The starting design is a 63-residue minibinder that lays two helices against a largely helical, hydrophobic patch on a bacterial glutathione peroxidase. All structures and binding effects described here are computational predictions, with no experimental measurement behind them.

Target sequence: MMSGVYDVSINNMEGRPIELSEYKGKVLLIVNVASRCGYTPQYKGLQALHEKYESKGLCILAFPCNDFADQEPGSEQEIREFCDSKYGVKFYVFAKIKIRGSSPHPLYGYLEALQFPVMRAEGVKAKLFQGFANMMFWLKVGRSPGVGEVQWNFHKFIISQEGEVKGHFASDCDPFNSKIITCIEQELGK

Starting binder: MSPFRAKQSRSFQQLLDDLLDTAEETDGDLSDQARERADIATRFLGENFPEEHRRFMRRRGLQ

Predicted complex (target, then binder):
């Protein structure tokens, strides 16, 4: 049984293992990403968060994932080229992972097992997205999403300097959503 | 087709109808998002319910 986020090993784009304990002391923003999603422009906001908070101790860890509507089909090299050329990404992007199915990556197995409540955007657009995402999940998985499960591309988790999950935000929460910013700043100010 | 799969198909077709109606009846960002999602949903309807997909596309005039 995994006892904390720092017990996880992840692979960089070259396939080399990296221990998440190397990021101990940083506030982490963990995000599953895709290059062919309507939310892919969120890379711009994620880069802006990196620029604003990296020197203050924020570390953004992005994990490409093809499980949600096959929206990340490319190789690691293609993903790296896309991130650099389209969005000038300077934060960490890792090797592609699985989140759904029989063999999810241990990082996401841990995060989902915590059942941390998901914060969603409000309004008509958010309700339409939630209905769509729930239906797509139901079609693929055969059940409704459980509490804390990742339903779509661009879910964000915020991890304290000590490795504790402090927030889980759905796809429709823009990177500069006030609740994300508040969470980041609270954790950085400890 | 099992009753569970039949319910999935009907629910999914209703989602598609709602998305396409939204795309046609609104404009701007909401319409654009609805069109993208309708495209995604149409693909999955075809992959999971091919006969229903054919009938749905004919009903909507989208062949």
């Amino acid at each position: 049984m995994m006892s904390g986020v720092y017990d996880v090993s992840i692979n960089n784009m070259e396939g080399r293992p990296i221990e998440l304990s190397e990021y101990k002391g940083k506030v982490l923003l963990i995000v599953n990403v895709a290059s062919r999603c309507g939310y892919t422009p969120q890379y711009k906001g994620l880069q802006a968060l990196h620029e604003k908070y990296e020197s203050k101790g924020l570390c953004i860890l992005a994990f490409p994932c093809n499980d949600f509507a096959d929206q990340e089909p490319g190789s690691e090299q293609e993903i790296r080229e896309f991130c650099d050329s389209k969005y000038g990404v300077k934060f960490y992007v890792f090797a592609k992972i699985k989140i759904r199915g029989s063999s999810p990556h241990p990082l996401y197995g841990y995060l989902e097992a915590l059942q941390f409540p998901v914060m969603r955007a409000e309004g008509v657009k958010a309700k339409l997205f939630q209905g769509f995402a729930n239906m797509m999940f139901w079609l693929k998985v055969g059940r409704s999403p459980g509490v804390g499960e990742v339903q779509w591309n661009f879910h964000k988790f915020i991890i304290s300097q000590e490795g504790e999950v402090k927030g889980h935000f759905a796809s429709d929460c823009d990177p500069f959503n006030s609740k994300i910013i508040t969470c980041i700043e609270q954790e950085l100010g400890k | 087709m099992s009753p569970f799969r039949a319910k999935q198909s009907r629910s999914f077709q209703q989602l598609l109808d709602d998305l396409l109606d939204t795309a046609e009846e609104t404009d701007g960002d909401l319409s654009d998002q609805a069109r993208e999602r309708a495209d995604i949903a149409t693909r999955f309807l075809g992959e999971n319910f091919p006969e229903e997909h054919r009938r749905f596309m004919r009903r909507r005039g989208l062949q």

The binder's first helix runs along target residues Phe132, Met135, Met136, Trp138 and Leu139. Its second helix shares Phe132 and Met136, covers Phe129, and makes polar contacts with the target's Gly38, Tyr39, Ala69, Asp70 and Lys125. Each design below mutates the incumbent, the best binder so far, and is compared with it.

At first pass, Arg43Val in the second helix seems neutral for predicted binding. The arginine forms a salt bridge with target Asp70 and a hydrogen bond to the Ala69 backbone, whereas valine makes no lasting contact. Binder residues Leu19, Leu30 and Gln33 meanwhile settle against target Phe129, which may offset the loss. The starting design remains the incumbent.

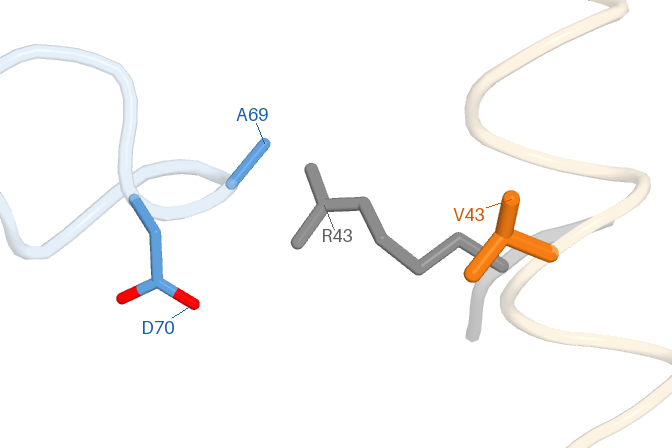
Arg43Val near target Ala69 and Asp70, with the old side chain in gray, the new one in orange and target residues in blue. These views use one predicted model apiece and draw its polar contacts as dashes; the text counts only contacts that most of the models share.

With Arg37Met, also in the second helix, binding is expected to increase. Arginine hydrogen-bonds to target Tyr39 while lying against Phe129 and Phe132. Methionine gives up the hydrogen bond, keeps both rings and adds Leu128, and binder Gln33 now meets target Lys125. An uncharged side chain probably suits these oily surroundings better. The mutation is carried forward.

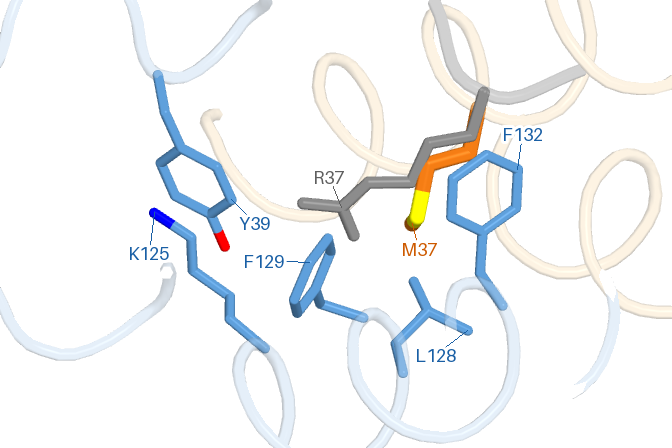
Arg37Met with target Tyr39, Lys125, Leu128, Phe129 and Phe132.

Grafting Gln33Met onto the incumbent improves its predicted grip. One helical turn from binder Met37, the old and new side chains both rest against target Lys125. Methionine can lie along the hydrocarbon stem of a lysine, but the unchanged contact does not explain the gain. This design becomes the incumbent.

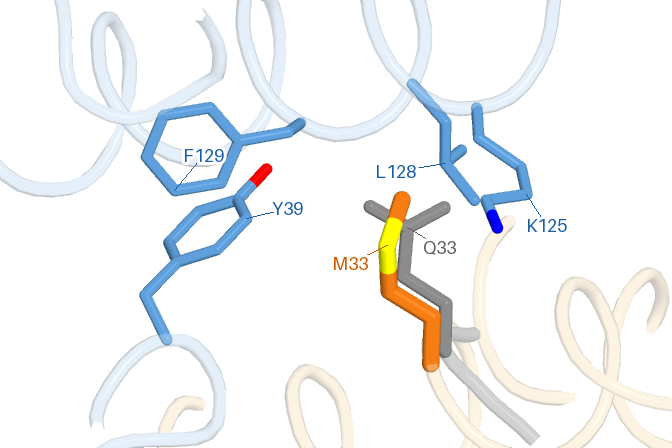
Gln33Met with target Tyr39, Lys125, Leu128 and Phe129.

Phe4Tyr, Phe12Leu and Glu36Asn together are expected to strengthen the complex. In the first helix, Tyr4 gains a hydrogen bond to target Trp138 and still leans on it, though no longer on Gly142. The smaller Leu12 keeps target Leu139 but releases Met135 and Met136. In the second helix, residue 36 only grazes target Gly38, before and after.

The binder also loses Gln8's hydrogen bond to the Trp138 backbone and Arg43's salt bridge to Asp70. The new tyrosine hydroxyl is a plausible contributor, but no single mutation can be credited. All three are kept.

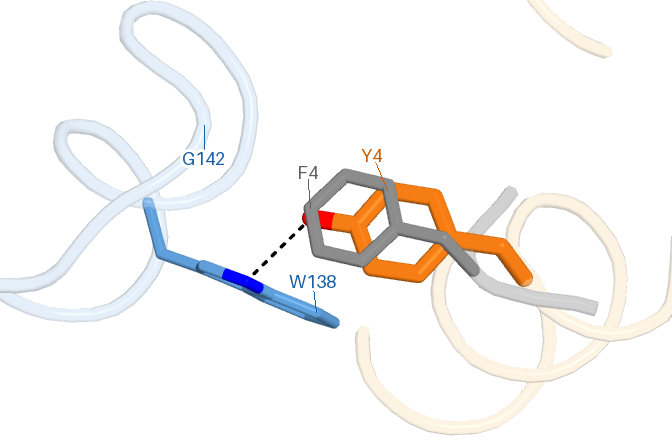
Phe4Tyr with target Trp138 and Gly142.

One would expect the Leu45His variant to bind about as tightly as the incumbent. Neither side chain at this second-helix position makes sustained contact with the target, so the interface presumably has little to gain or lose. Leu45 stays.

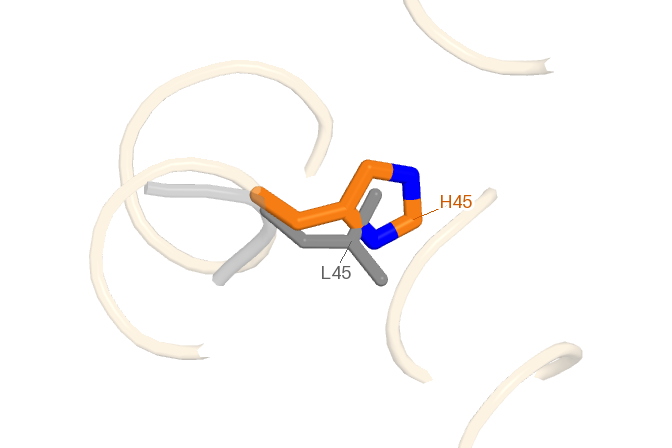
Leu45His, with no target residue close enough to be drawn.

Met33Asp likely leaves complex formation unaffected, according to the prediction. Aspartate replaces methionine's packing against target Lys125 with a salt bridge, and binder Asp29 gains a close contact with the same lysine. Lysine offers both a nonpolar stem and a charged tip, and engaging either seems to serve about equally. Met33 is retained.

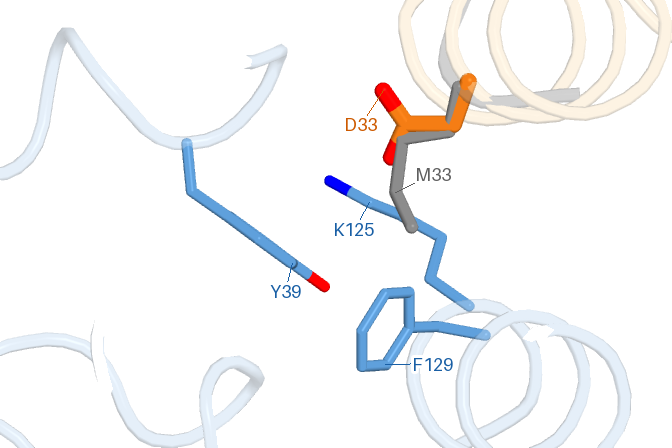
Met33Asp with target Tyr39, Lys125 and Phe129.

Lys7Phe, in the first helix, appears to make little difference to modelled binding. Lysine only brushes target Trp138, while phenylalanine sits firmly against it. Binder Tyr4 and Gln8 already attend to that tryptophan, so another ring may have little to add. The incumbent stands.

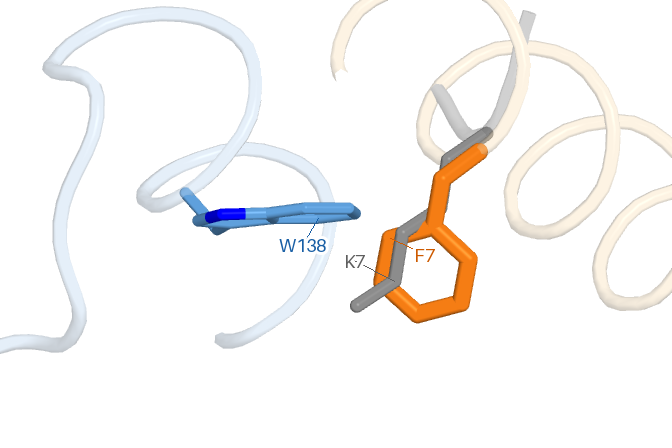
Lys7Phe with target Trp138.

Once Gln8Met, Ser11Phe and Ala34Val are combined, binding is expected to fall sharply. In the first helix, residues 8 and 11 both lose target Trp138, with Met8 keeping Leu139 and Phe11 keeping Met135. In the second, residue 34 stays at the fringe of target Leu128. Binder Tyr4 loses its hydrogen bond to Trp138, Leu12 leaves Leu139, and Leu19 shifts from Leu128 to Phe132.

New contacts from binder Met33 to target Leu128 and Ile40 to Ala69 do not compensate. Added bulk may unseat the first helix, although the blame cannot be divided among the mutations. None is kept.

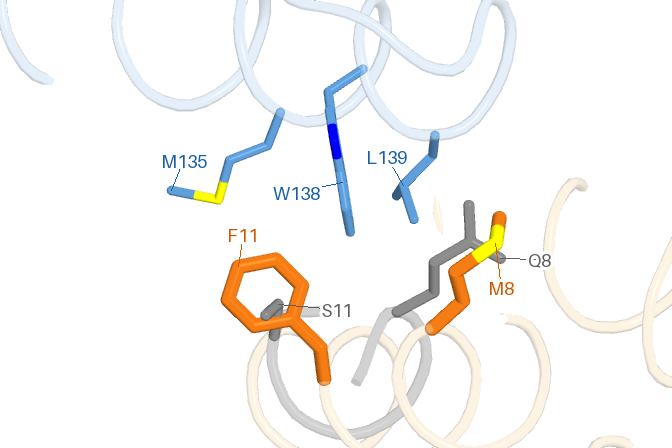
Ser11Phe and Gln8Met with target Met135, Trp138 and Leu139.

Introducing Leu15Ala leaves the predicted grip much as it was. This first-helix leucine spans target Phe132 and Met135, while alanine reaches only Met135. Binder Leu12 moves onto Met135 as Ser11 leaves it, and Asp29 draws against target Lys125. Such adjustments may absorb the loss of bulk. Leu15 remains.

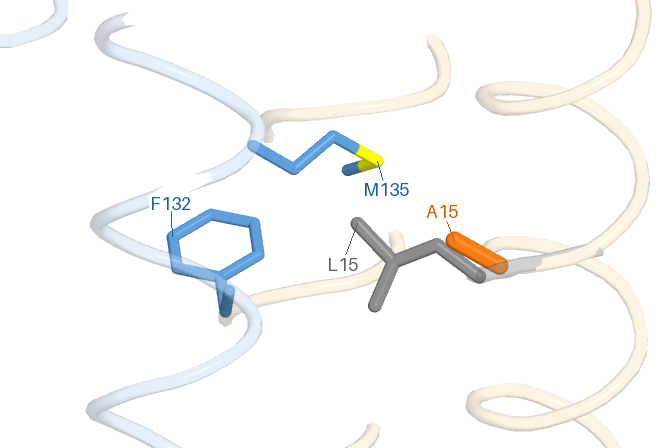
Leu15Ala with target Phe132 and Met135.

Ile40Thr is expected to leave the complex about as stable. Threonine, branched like isoleucine, preserves this second-helix position's contacts with target Phe132 and Trp152 and adds a hydrogen bond to Gln71. However, binder Glu47 comes close to target Asp70, and repulsion between them may cancel any benefit. Ile40 stays.

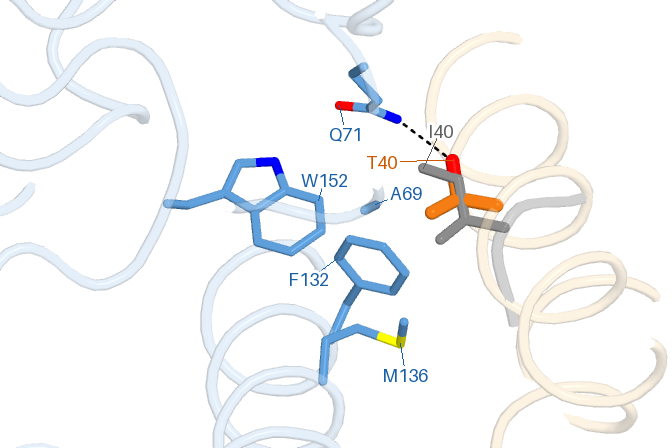
Ile40Thr with target Ala69, Gln71, Phe132, Met136 and Trp152.

The Phe44Glu variant would be expected to bind more tightly than the incumbent. Late in the second helix, glutamate touches target Met136 and Leu139 just as phenylalanine does, with no salt bridge to account for the gain. Binder Phe49, in a loop, now reaches Leu139, and Leu12 gains Met135, while Ser11 loses Met135 and Trp138. Removing the ring may let its neighbours fit better, but the contacts leave the cause uncertain. The mutation is carried forward.

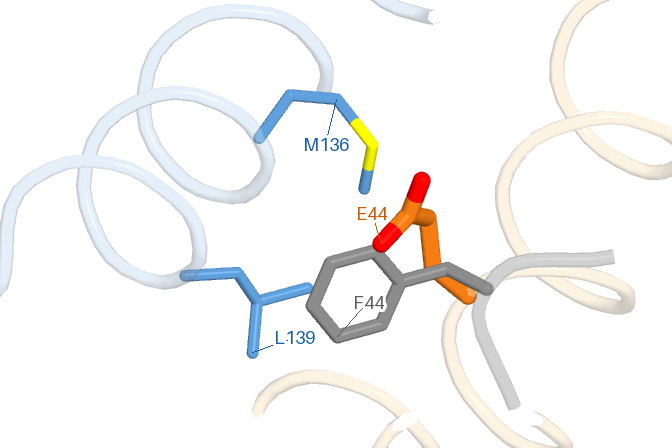
Phe44Glu with target Met136 and Leu139.

Met37Val likely has little effect on predicted complex formation. The shorter valine holds target Phe129 and Phe132 but misses Leu128, which binder Met33 picks up. Binder Asp29 also loses its salt bridge to target Lys125. Covering the two rings with an uncharged side chain seems sufficient at position 37. Methionine is retained.

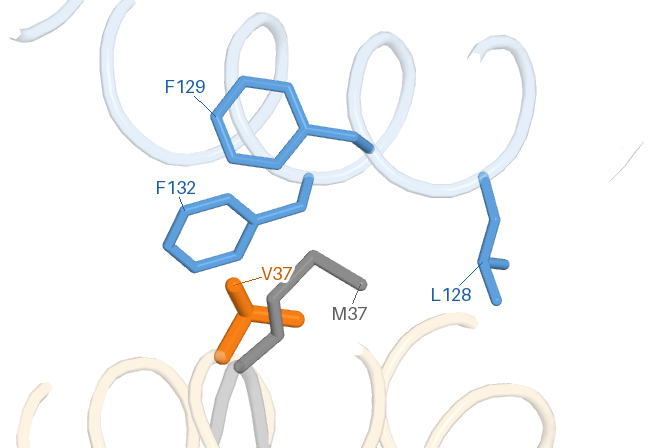
Met37Val with target Leu128, Phe129 and Phe132.

Gln8Phe seems to hurt predicted binding severely. In this incumbent, glutamine lies against target Trp138 and hydrogen-bonds to its backbone. Phenylalanine cannot make that bond, though it touches Met135, Trp138 and Leu139, and binder Asn48 also gains Leu139. Binder Tyr4, meanwhile, loses its hold on Trp138 and the hydrogen bond it has by now formed with the target's Gly142 backbone.

As in the design containing Gln8Met, a hydrophobic residue at position 8 accompanies a disturbed Tyr4. This suggests that glutamine helps seat the start of the helix, and it stays.

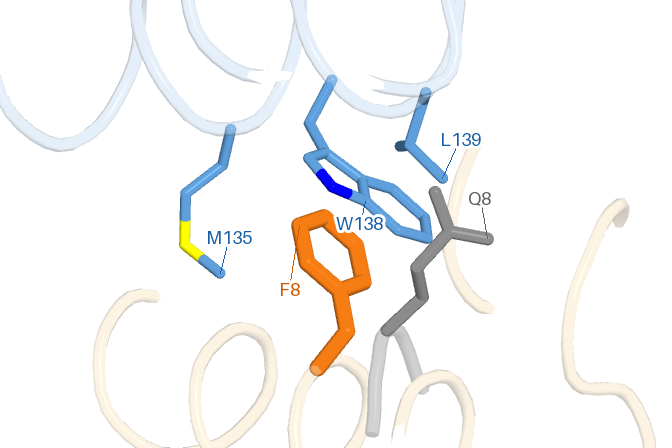
Gln8Phe with target Met135, Trp138 and Leu139.

With Met37Tyr, binding is expected to stay level with the incumbent. Tyrosine keeps target Leu128, Phe129 and Phe132 and restores the hydrogen bond to Tyr39 that arginine made. Since methionine and valine do as well without it, uncharged packing probably matters more than this bond. Met37 remains.

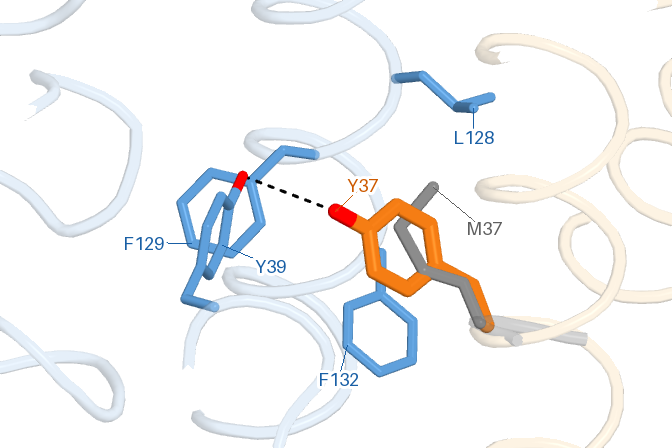
Met37Tyr with target Tyr39, Leu128, Phe129 and Phe132.

Placing Leu12Asp on the incumbent loosens its predicted grip. Leucine bridges target Met135 and Leu139, whereas aspartate keeps only Met135, probably leaving a charge poorly accommodated on a nonpolar surface. Binder Tyr4 loses its bond to target Gly142, Lys7 leaves Trp138, and Asp29 loses its salt bridge to Lys125. New contacts from binder Leu15, Leu16 and Ala41 to target Gly131, Met135 and Phe132, respectively, do not make up for this. The mutation is dropped.

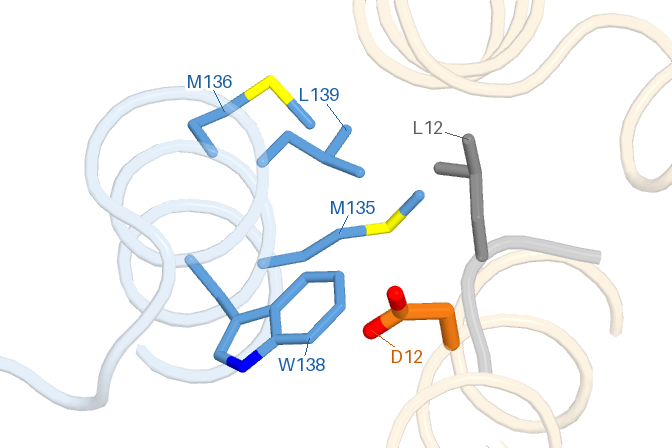
Leu12Asp with target Met135, Met136, Trp138 and Leu139.

The best design overall carries Phe4Tyr, Phe12Leu, Gln33Met, Glu36Asn, Arg37Met and Phe44Glu. It is predicted to bind far better than the start, with a confidently modelled interface.

Final binder: MSPYRAKQSRSLQQLLDDLLDTAEETDGDLSDMARNMADIATRELGENFPEEHRRFMRRRGLQ

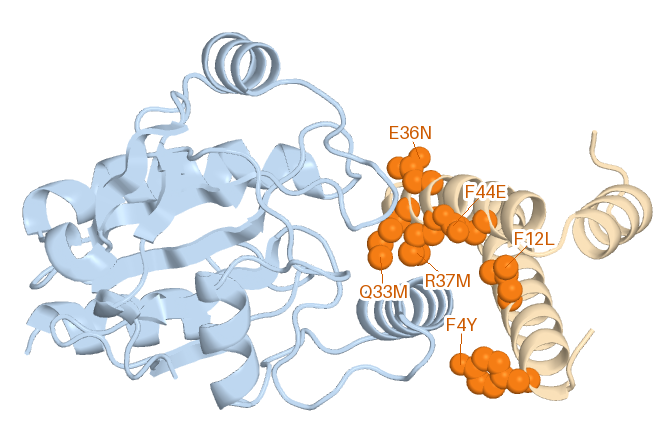
The final complex, with the target in pale blue, the binder in pale orange and side chains that differ from the start as orange spheres.

The predictions favor a binder that covers the target's hydrophobic stretch from Leu128 to Leu139 and secures its end with hydrogen bonds. Binder Tyr4 and Gln8 supply those bonds around target Trp138 and Gly142. Position 12 suits a nonpolar residue such as leucine against Met135 and Leu139. Position 37 favors an uncharged side chain over Phe129 and Phe132, whether methionine, valine or tyrosine. Position 33 can meet target Lys125 with methionine or aspartate, and position 44 prefers glutamate to phenylalanine beside Met136 and Leu139.

Binder positions 7, 15, 40, 43 and 45 tolerate the substitutions tried, and extra contacts alone bring no assured gain. The predictions argue against arginine at 37, aspartate at 12 and, most strongly, a bulky hydrophobic residue at 8 or other changes that pull Tyr4 away from the target's Trp138.